# Substitutions in an antibody Fv designed against RraB

The target is the ribonuclease E inhibitor RraB of the Acinetobacter calcoaceticus/baumannii complex, possibly a single domain of it: PEIMQIISNNAVIENLEKHGDSLEIARPVDHWIYFKNKSDQAIFLELIKPLGFEIVQQNEIKDRTDSPYQLQISRIDHVNHHAIDTCTLQLWKFAQQVNAEYDGCLLYTS

The starting binder is an antibody Fv with heavy and light variable domains: VH: EVQLQQPGPVLVKPGPSVKISCKASGFSLTALLIHWVKQSHGKSLEWIGLVETVFGQPYYNQQFKGKATLTVDTSSSTAYMDLNSLTSEDSAVYYCTRGGVDNPTFSVWGTGTTVTVSS VL: QIVLTQSPALMAASPGEKVTITCSVSSSISTSYLHWYQQKSETSPKPWIYGTSNLVSGVPVRFSGSGSGTSYSLTISSMEAEDAATYYCQQDSELPYTFGGGTKLEIK

This is the structural model for those sequences.
Amino acid sequence: PEIMQIISNNAVIENLEKHGDSLEIARPVDHWIYFKNKSDQAIFLELIKPLGFEIVQQNEIKDRTDSPYQLQISRIDHVNHHAIDTCTLQLWKFAQQVNAEYDGCLLYTS
Amino acid sequence: EVQLQQPGPVLVKPGPSVKISCKASGFSLTALLIHWVKQSHGKSLEWIGLVETVFGQPYYNQQFKGKATLTVDTSSSTAYMDLNSLTSEDSAVYYCTRGGVDNPTFSVWGTGTTVTVSS
Amino acid sequence: QIVLTQSPALMAASPGEKVTITCSVSSSISTSYLHWYQQKSETSPKPWIYGTSNLVSGVPVRFSGSGSGTSYSLTISSMEAEDAATYYCQQDSELPYTFGGGTKLEIK
């Protein structure tokens, strides 16, 4: 599970490099987490509060039956392998605490 | 009943350290934040820092970095604050608080521990 | 860091009098991040108002909160003796979390 998240991060970073990104500029990094209920989402938001994320959206996805509550958060981060892996694994581990699904991150091209 | 229990008043000498416990009862320390707050006599409240209970990661107010060490032992449902190198400036009431889901930040307050540093 | 300045530092009010306590914030914050606590002598602070205007369960309806941006207030529509206490505002918009200096409210 942790190894699979690192492999996914590598793919995202490799895609940026393929599009000519130098990876030296800190930029918004978006993350998506899906919850079974609003209570679990609230616990997750409390746990990450000291990490300085902005809440972009909180939605209920009507057709998603397993974990319908979507959270999108964003923070300016450096996008080197170490920084992205550290951030995503931390979020993934907090999501596991509340049986939530950390879906991944999106890095924007420069 | 949800409670954070702290020891009663302590009198300590300048120089050594003191470790203040904060024992949770009526709820689990498994996925939340425990904050610590200093209240000097005649002064406002100062946020010292917090520890999250998943990994035990502390976050400090810069003013207290090096002075306070925050830890948690989930097996005993107890958070700790260690104040080192005590001086008379450390004489205060110290509270632990539980971070609030939804509201407010400090929803459950400990009973408070008065620390008096004297020679 | 965000500095909260309360005014007045000390005041007294007669029973039945309207009381307003203010909290000035050094930079604009969302109303969701401004909270009030009541503290009586020899006791821990108690949550009182959260998110600017929401009363904590059990707080008398004579209390209200309002404000936005950099200016917030706590109001008691009709002072009662039990309302004598020190009131603190607090923000959790960004680290370090900070408190106002307090307003001590006494009964005349």
């Amino acid at each position: 599970p942790e190894i699979m998240q690192i492999i996914s991060n590598n793919a995202v970073i490799e895609n940026l490099e393929k599009h000519g990104d130098s990876l030296e500029i800190a930029r918004p990094v978006d993350h998506w987490i899906y919850f079974k209920n609003k209570s679990d989402q609230a616990i997750f938001l409390e746990l990450i509060k000291p990490l300085g994320f902005e809440i972009v959206q909180q939605n209920e996805i009507k057709d998603r039956t397993d974990s319908p509550y979507q959270l999108q958060i964003s923070r300016i981060d450096h996008v080197n392998h170490h920084a992205i892996d550290t951030c995503t694994l931390q979020l993934w581990k907090f999501a596991q605490q509340v049986n939530a699904e950390y879906d991944g991150c999106l890095l924007y091209t420069s | 009943e949800v409670q954070l229990q702290q020891p009663g008043p302590v009198l300590v000498k300048p120089g050594p350290s003191v470790k203040i416990s904060c024992k949770a009862s009526g709820f689990s320390l498994t996925a939340l934040l425990i904050h610590w707050v200093k209240q000097s006599h005649g002064k406002s409240l100062e946020w010292i820092g917090l520890v999250e209970t998943v990994f035990g990661q502390p976050y400090y107010n810069q003013q207290f970095k090096g002075k306070a060490t925050l830890t948690v032992d989930t097996s005993s449902s107890t958070a700790y604050m260690d104040l080192n190198s005590l001086t008379s400036e450390d004489s205060a009431v110290y509270y632990c608080t539980r971070g609030g889901v939804d509201n407010p930040t400090f929803s459950v307050w400990g009973t408070g521990t008065t620390v008096t540093v004297s020679s | 860091q965000i500095v909260l300045t309360q005014s007045p530092a000390l005041m007294a009010a007669s029973p039945g009098e309207k009381v307003t306590i203010t909290c000035s914030v050094s930079s604009s914050i969302s109303t969701s991040y401004l909270h009030w606590y009541q503290q009586k002598s020899e006791t821990s602070p108690k949550p009182w108002i959260y998110g600017t205007s929401n009363l904590v369960s059990g707080v008398p309806v004579r209390f209200s909160g309002s404000g936005s941006g950099t200016s917030y207030s706590l109001t008691i529509s009709s002072m009662e003796a039990e309302d004598a206490a020190t009131y603190y505002c607090q923000q959790d918009s960004e680290l370090p979390y900070t408190f106002g200096g307090g307003t001590k409210l006494e009964i005349k």

Numbering is sequential along each chain and follows no antibody scheme. Binder residues are marked heavy or light. All structures and effects on binding are computed predictions, presumably reasonable but not measured.

The site is largely helical and combines the nonpolar target residues Leu47, Pro50, Leu51 and Phe94 with charged and polar neighbors. In the starting design, CDR-H2 covers most of it. Heavy Leu50 rests on target Pro50, heavy Glu52 on Phe94, heavy Val54 on Leu47, Phe94 and Gln97, heavy Phe55 on Lys93 and Phe94, and heavy Tyr59 on Pro50 and Leu51. Heavy Leu33 meets target Glu46, and heavy Val101 meets target Ala42. Light Asp92 forms a salt bridge with target Lys49, and light Leu95 lies against target Pro50.

Each trial makes one substitution in the best design so far, called the reference, and is compared with it.

Trial 1. Introducing heavy p.Phe55Val into the binder greatly decreases its predicted affinity. The phenylalanine ring in CDR-H2 lies against target Lys93 and Phe94, whereas the valine variant cannot be placed reliably on the target. A short, branched side chain probably cannot span both the lysine's hydrocarbon stem and the neighboring aromatic ring. The starting design remains the reference.

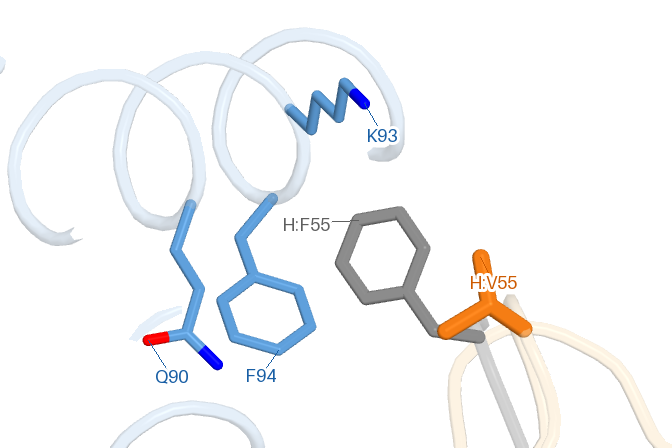
Heavy p.Phe55Val is overlaid on the earlier pose near target Gln90, Lys93 and Phe94, with the old side chain gray, the new one orange and target residues blue. Dashes in these pictures mark polar contacts in a single prediction; the text goes by what most predictions agree on, which may be fewer bonds.

Trial 2. Applied to this binder, heavy p.Gly100Tyr is predicted to be detrimental to binding. The CDR-H3 glycine only grazes target Glu46, and with tyrosine the binding geometry becomes uncertain. The loop may need glycine's backbone freedom, or may lack room for a ring. Glycine is retained.

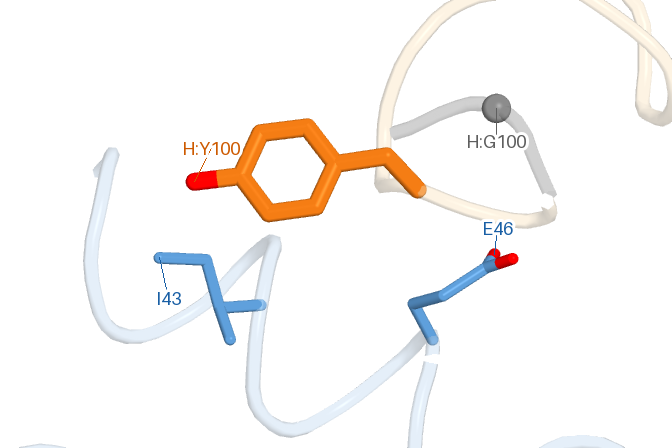
Heavy p.Gly100Tyr is overlaid on the earlier pose beside target Ile43 and Glu46.

Trial 3. When heavy p.Thr105Arg is introduced into the reference, modelled binding is severely weakened. This CDR-H3 threonine has marginal contact with target Lys49, and the variant adopts no dependable pose. A long, positive side chain near that lysine could cause both crowding and repulsion. The substitution is dropped.

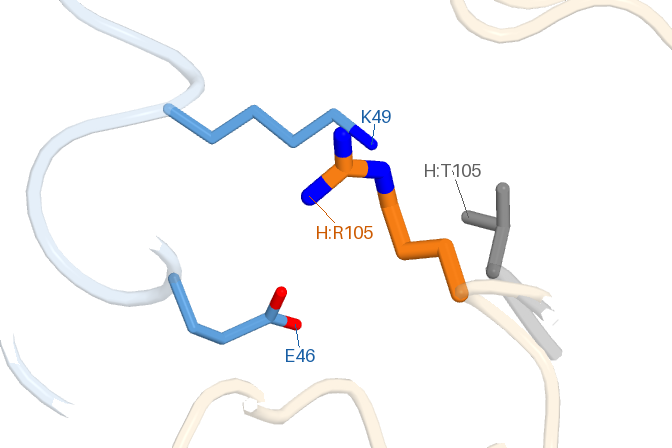
Heavy p.Thr105Arg is superimposed on the earlier pose with target Glu46 and Lys49.

Trial 4. The predicted effect of heavy p.Val101Glu on binding is detrimental. Valine gives CDR-H3 a small nonpolar contact with target Ala42, while the position of the glutamate variant is unresolved. A carboxylate is probably a poor partner for a methyl group, particularly with target Glu46 nearby. Valine stays.

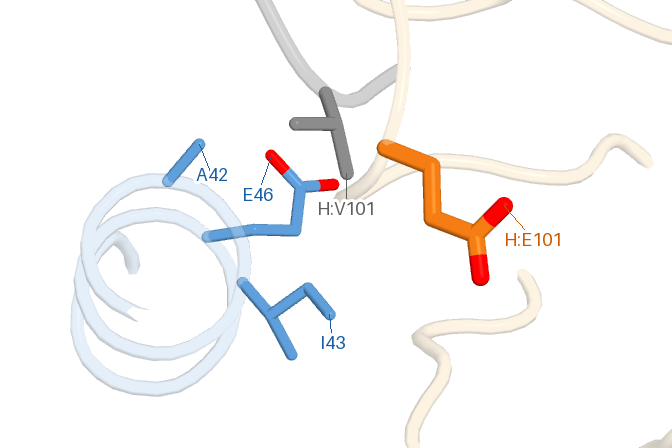
Heavy p.Val101Glu is overlaid on the earlier pose near target Ala42, Ile43 and Glu46.

Trial 5. Introducing heavy p.Tyr59Leu leaves predicted affinity about the same. The CDR-H2 tyrosine rests on target Pro50 and Leu51, but the variant shifts so that leucine meets target Ile43 and Glu46, and heavy Val101 leaves target Ala42. The new contacts may roughly offset those lost. The reference is unchanged.

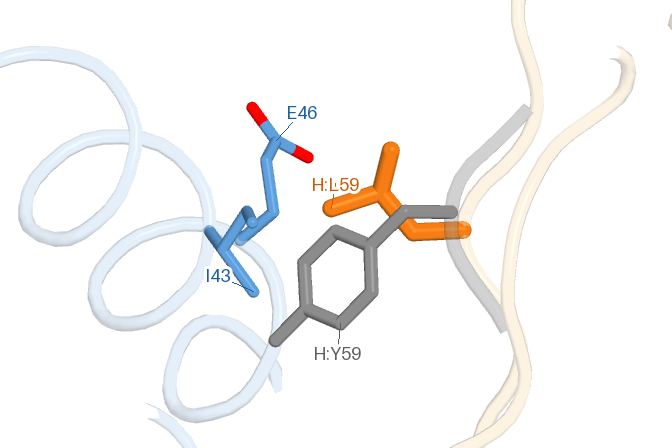
Heavy p.Tyr59Leu appears with target Ile43 and Glu46, the old binder being overlaid on the new pose.

Trial 6. Heavy p.Tyr59Phe is predicted to be beneficial for binding. Phenylalanine lies against target Pro50 and Leu51 just as tyrosine does, so the contacts alone do not explain the gain. Removing the hydroxyl may make the ring easier to bury against these nonpolar residues. This variant becomes the reference.

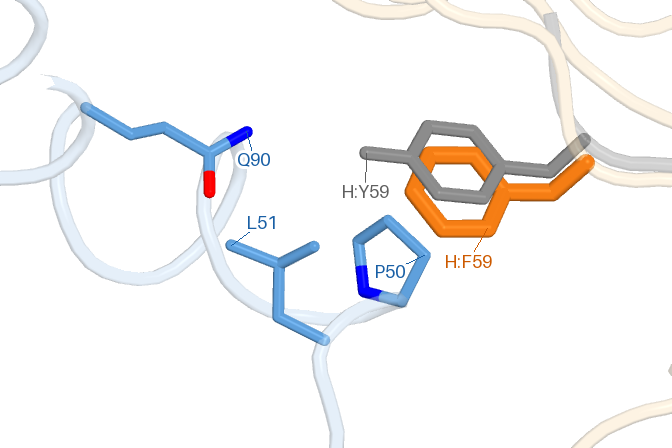
Heavy p.Tyr59Phe is shown with target Pro50, Leu51 and Gln90.

Trial 7. When heavy p.Glu52Trp is introduced, predicted binding is much weaker. Glutamate sits against target Phe94, and the tryptophan variant has no well-defined placement. Although an indole might suit a phenylalanine chemically, it is probably too bulky for this part of CDR-H2. Glutamate is kept.

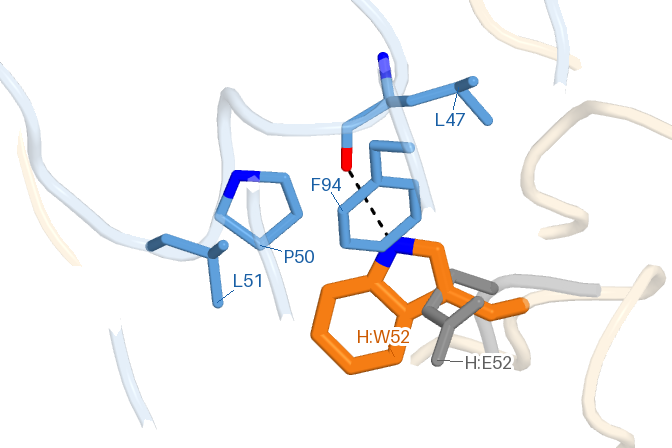
Heavy p.Glu52Trp is shown with target Leu47, Pro50, Leu51 and Phe94.

Trial 8. The computed effect of light p.Tyr97Asn on binding is unfavorable. In the reference, this CDR-L3 tyrosine lies against target Lys49, whereas asparagine makes no consistent contact with the target. An aromatic ring offers a broad surface to a lysine side chain, which the shorter amide probably cannot reach. Tyrosine is retained.

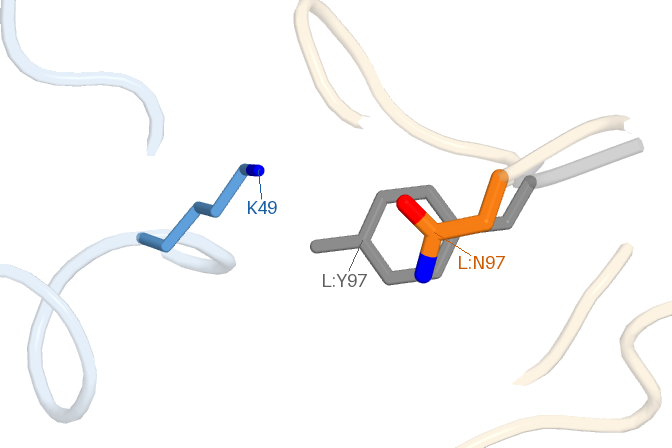
Light p.Tyr97Asn is shown beside target Lys49.

Trial 9. Introducing heavy p.Gln57His sharply decreases expected affinity. The CDR-H2 glutamine forms a hydrogen bond with target Gln90, and the histidine variant cannot be positioned with confidence. Histidine can also form hydrogen bonds, but its rigid ring may not reproduce the amide's reach and orientation. The reference stands.

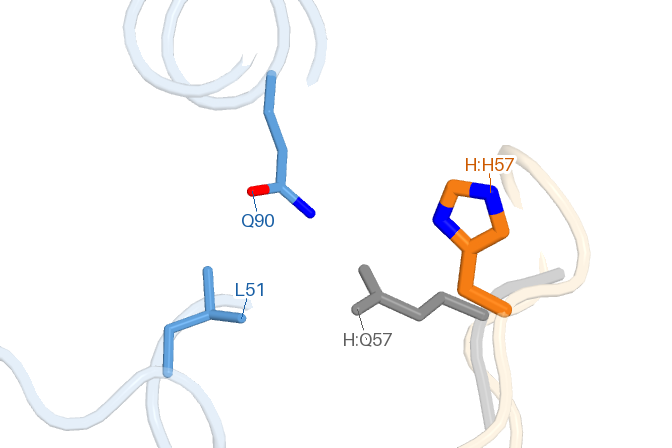
Heavy p.Gln57His is overlaid on the earlier pose near target Leu51 and Gln90.

Trial 10. Applied to the reference, heavy p.Leu33Ala is predicted to be highly detrimental to binding. The CDR-H1 leucine contacts target Glu46 and Pro50, and with alanine the arrangement of the complex is uncertain. A single methyl group probably fills too little of the space against this helix. The substitution is not kept.

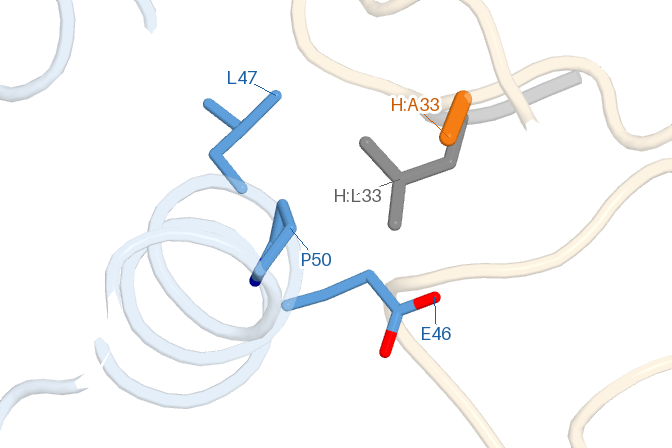
Heavy p.Leu33Ala is superimposed on the earlier pose with target Glu46, Leu47 and Pro50.

Trial 11. When heavy p.Gln57Glu is introduced, modelled binding is weakened. The hydrogen bond to target Gln90 gives way to a glancing contact. Glutamate preserves glutamine's shape but adds a charge and loses the side-chain hydrogen bond donor. Together with trial 9, this suggests a preference for a flexible, neutral amide. Glutamine stays.

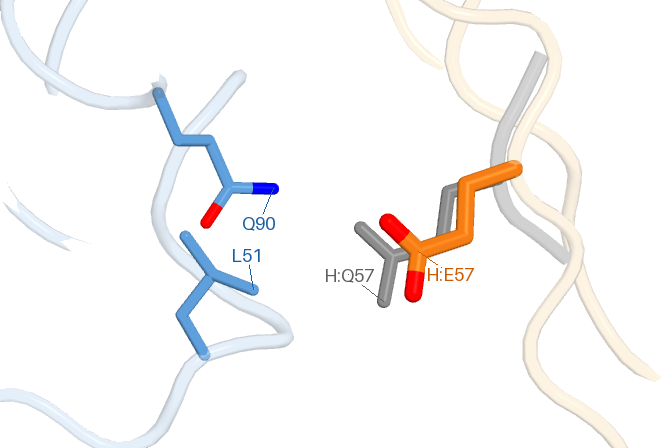
Heavy p.Gln57Glu is shown with target Leu51 and Gln90.

Trial 12. The predicted effect of heavy p.Gly99Arg on binding is strongly detrimental. This CDR-H3 glycine just brushes target Glu46, and the arginine variant finds no reliable pose despite its complementary charge. The broad guanidinium group may not fit among the surrounding side chains. The reference is unchanged.

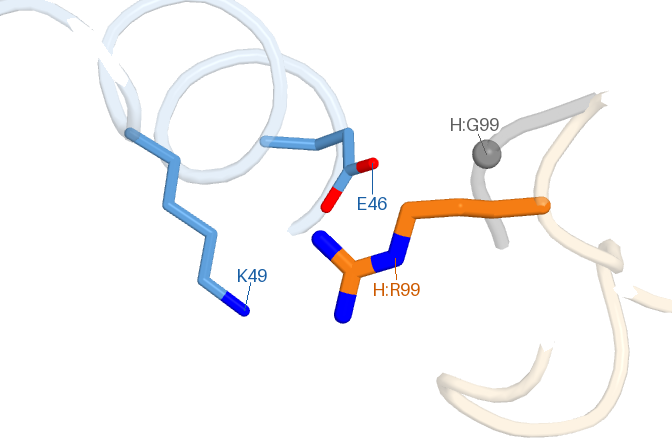
Heavy p.Gly99Arg is overlaid on the earlier pose near target Glu46 and Lys49.

Trial 13. Introducing heavy p.Phe55Tyr greatly decreases predicted affinity. In the reference, the ring nestles against target Gln90, Lys93 and Phe94, and adding a hydroxyl leaves the binder's placement in doubt. Taken with trial 1, this suggests a close-fitting site that needs a full ring but cannot accommodate a polar extension. Phenylalanine is kept.

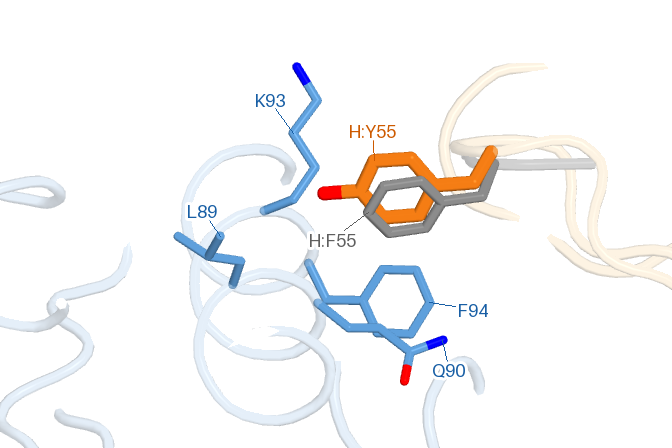
Heavy p.Phe55Tyr is superimposed on the earlier pose with target Leu89, Gln90, Lys93 and Phe94.

Trial 14. Heavy p.Leu33Arg is predicted to be very harmful to binding. Leucine rests on target Glu46 and Pro50, whereas arginine yields no trustworthy model of the complex. Any attraction to the glutamate is probably outweighed by the cost of burying a long, charged side chain here. The substitution is dropped.

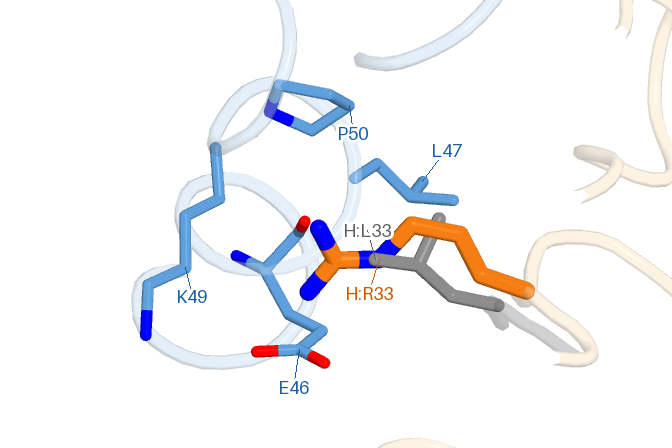
Heavy p.Leu33Arg is overlaid on the earlier pose near target Glu46, Leu47, Lys49 and Pro50.

Trial 15. When heavy p.Asp102Val is introduced, computed binding is severely weakened. The aspartate has no persistent contact with the target, yet the valine variant lacks a settled pose. Direct contacts do not explain this result, although aspartate may help maintain the shape of CDR-H3. It is retained.

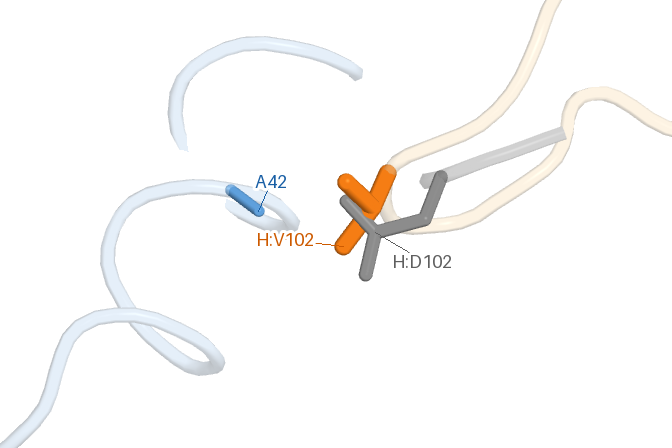
Heavy p.Asp102Val is shown with target Ala42.

Trial 16. The predicted effect of heavy p.Leu33Val on binding is favorable. Valine keeps the contact with target Glu46 and exchanges target Pro50 for Leu47. Elsewhere, heavy His35 gains a hydrogen bond to target Glu46, light Ser93 gains a backbone hydrogen bond to target Lys49, and heavy Val101 reaches target Ser39, while heavy Phe59 loses target Leu51. Valine may let the helix settle closer than leucine or arginine allows, while supplying nonpolar bulk that alanine lacks. This variant, which also carries heavy Phe59, becomes the reference.

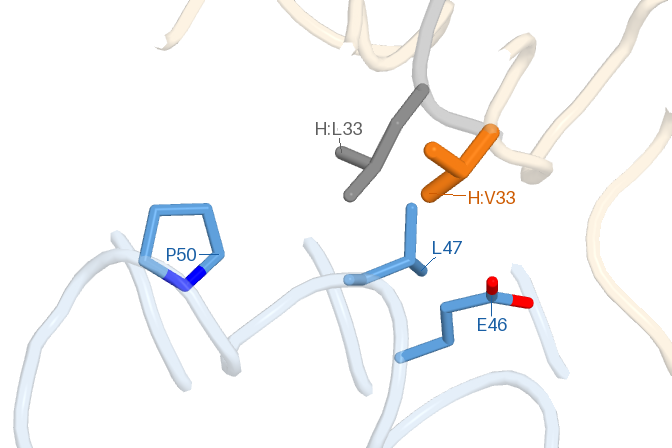
Heavy p.Leu33Val is shown with target Glu46, Leu47 and Pro50.

Trial 17. Introducing heavy p.Gly99Lys increases predicted affinity. Lysine lies against target Glu46, which glycine hardly reaches, and heavy Val101 gives up its contact with target Ser39. Added packing and opposite charges plausibly help, although no salt bridge is evident. The contrast with arginine in trial 12 may reflect lysine's slimmer end group or the presence of heavy Val33, and the trials do not separate these explanations. This variant becomes the reference.

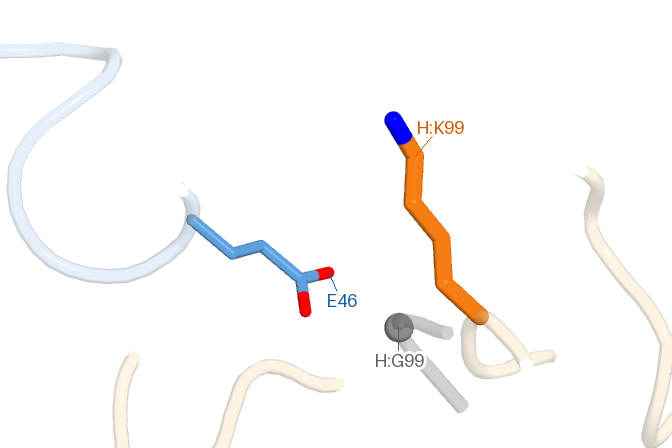
Heavy p.Gly99Lys is shown beside target Glu46.

Trial 18. Applied to this binder, heavy p.Leu32Ala is predicted to be roughly neutral for binding. Leucine and alanine both merely skim target Leu47, so the larger CDR-H1 side chain appears to add little to the interface. The substitution is not carried forward.

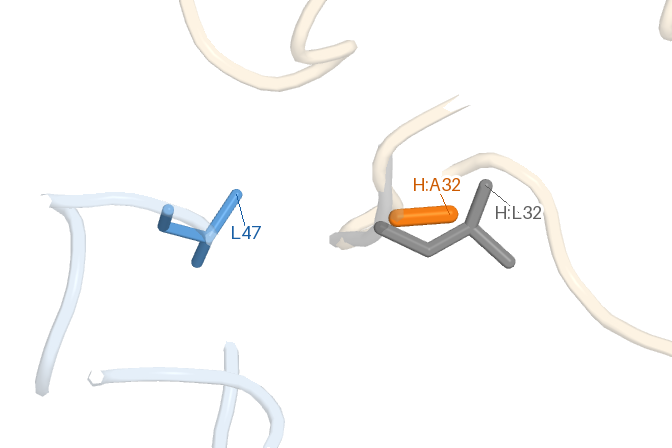
Heavy p.Leu32Ala is shown beside target Leu47.

The best design overall is that of trial 17, which combines heavy p.Leu33Val, p.Tyr59Phe and p.Gly99Lys. It is predicted to bind far better than the starting design, and its interface is modelled with confidence.

Its sequence is: VH: EVQLQQPGPVLVKPGPSVKISCKASGFSLTALVIHWVKQSHGKSLEWIGLVETVFGQPFYNQQFKGKATLTVDTSSSTAYMDLNSLTSEDSAVYYCTRKGVDNPTFSVWGTGTTVTVSS VL: QIVLTQSPALMAASPGEKVTITCSVSSSISTSYLHWYQQKSETSPKPWIYGTSNLVSGVPVRFSGSGSGTSYSLTISSMEAEDAATYYCQQDSELPYTFGGGTKLEIK

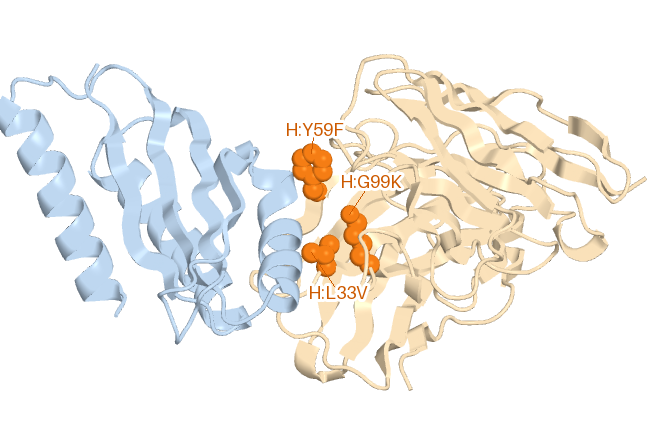
The whole final complex is shown with the target pale blue, the binder pale orange and the side chains that differ from the start as orange spheres.

Against this target, the predictions favor closely sized nonpolar side chains over Leu47, Pro50 and Phe94. Heavy position 55 does best with phenylalanine, which meets target Gln90, Lys93 and Phe94. Heavy position 59 favors phenylalanine over tyrosine or leucine beside target Pro50, and heavy position 33 favors valine, with leucine second and alanine and arginine far behind. Heavy Ala31, Leu50 and Val54 and light Leu95 add further packing, although alternatives there are untested.

The predictions also favor specific partners for the target's polar residues. Target Glu46 takes a hydrogen bond from heavy His35 and lies against heavy Lys99, a residue tested only alongside heavy Val33. Target Lys49 is served by the ring of light Tyr97 and by backbone hydrogen bonds with light Asp92 and Ser93. Glutamine is preferred at heavy position 57, near target Gln90, although their hydrogen bond is not among the final contacts.

The predictions argue against tryptophan at heavy position 52, arginine at heavy positions 33, 99 and 105, and glutamate at heavy positions 57 and 101. They also favor keeping heavy Gly100 and Asp102, which make little or no contact with the target but may support the conformation of CDR-H3.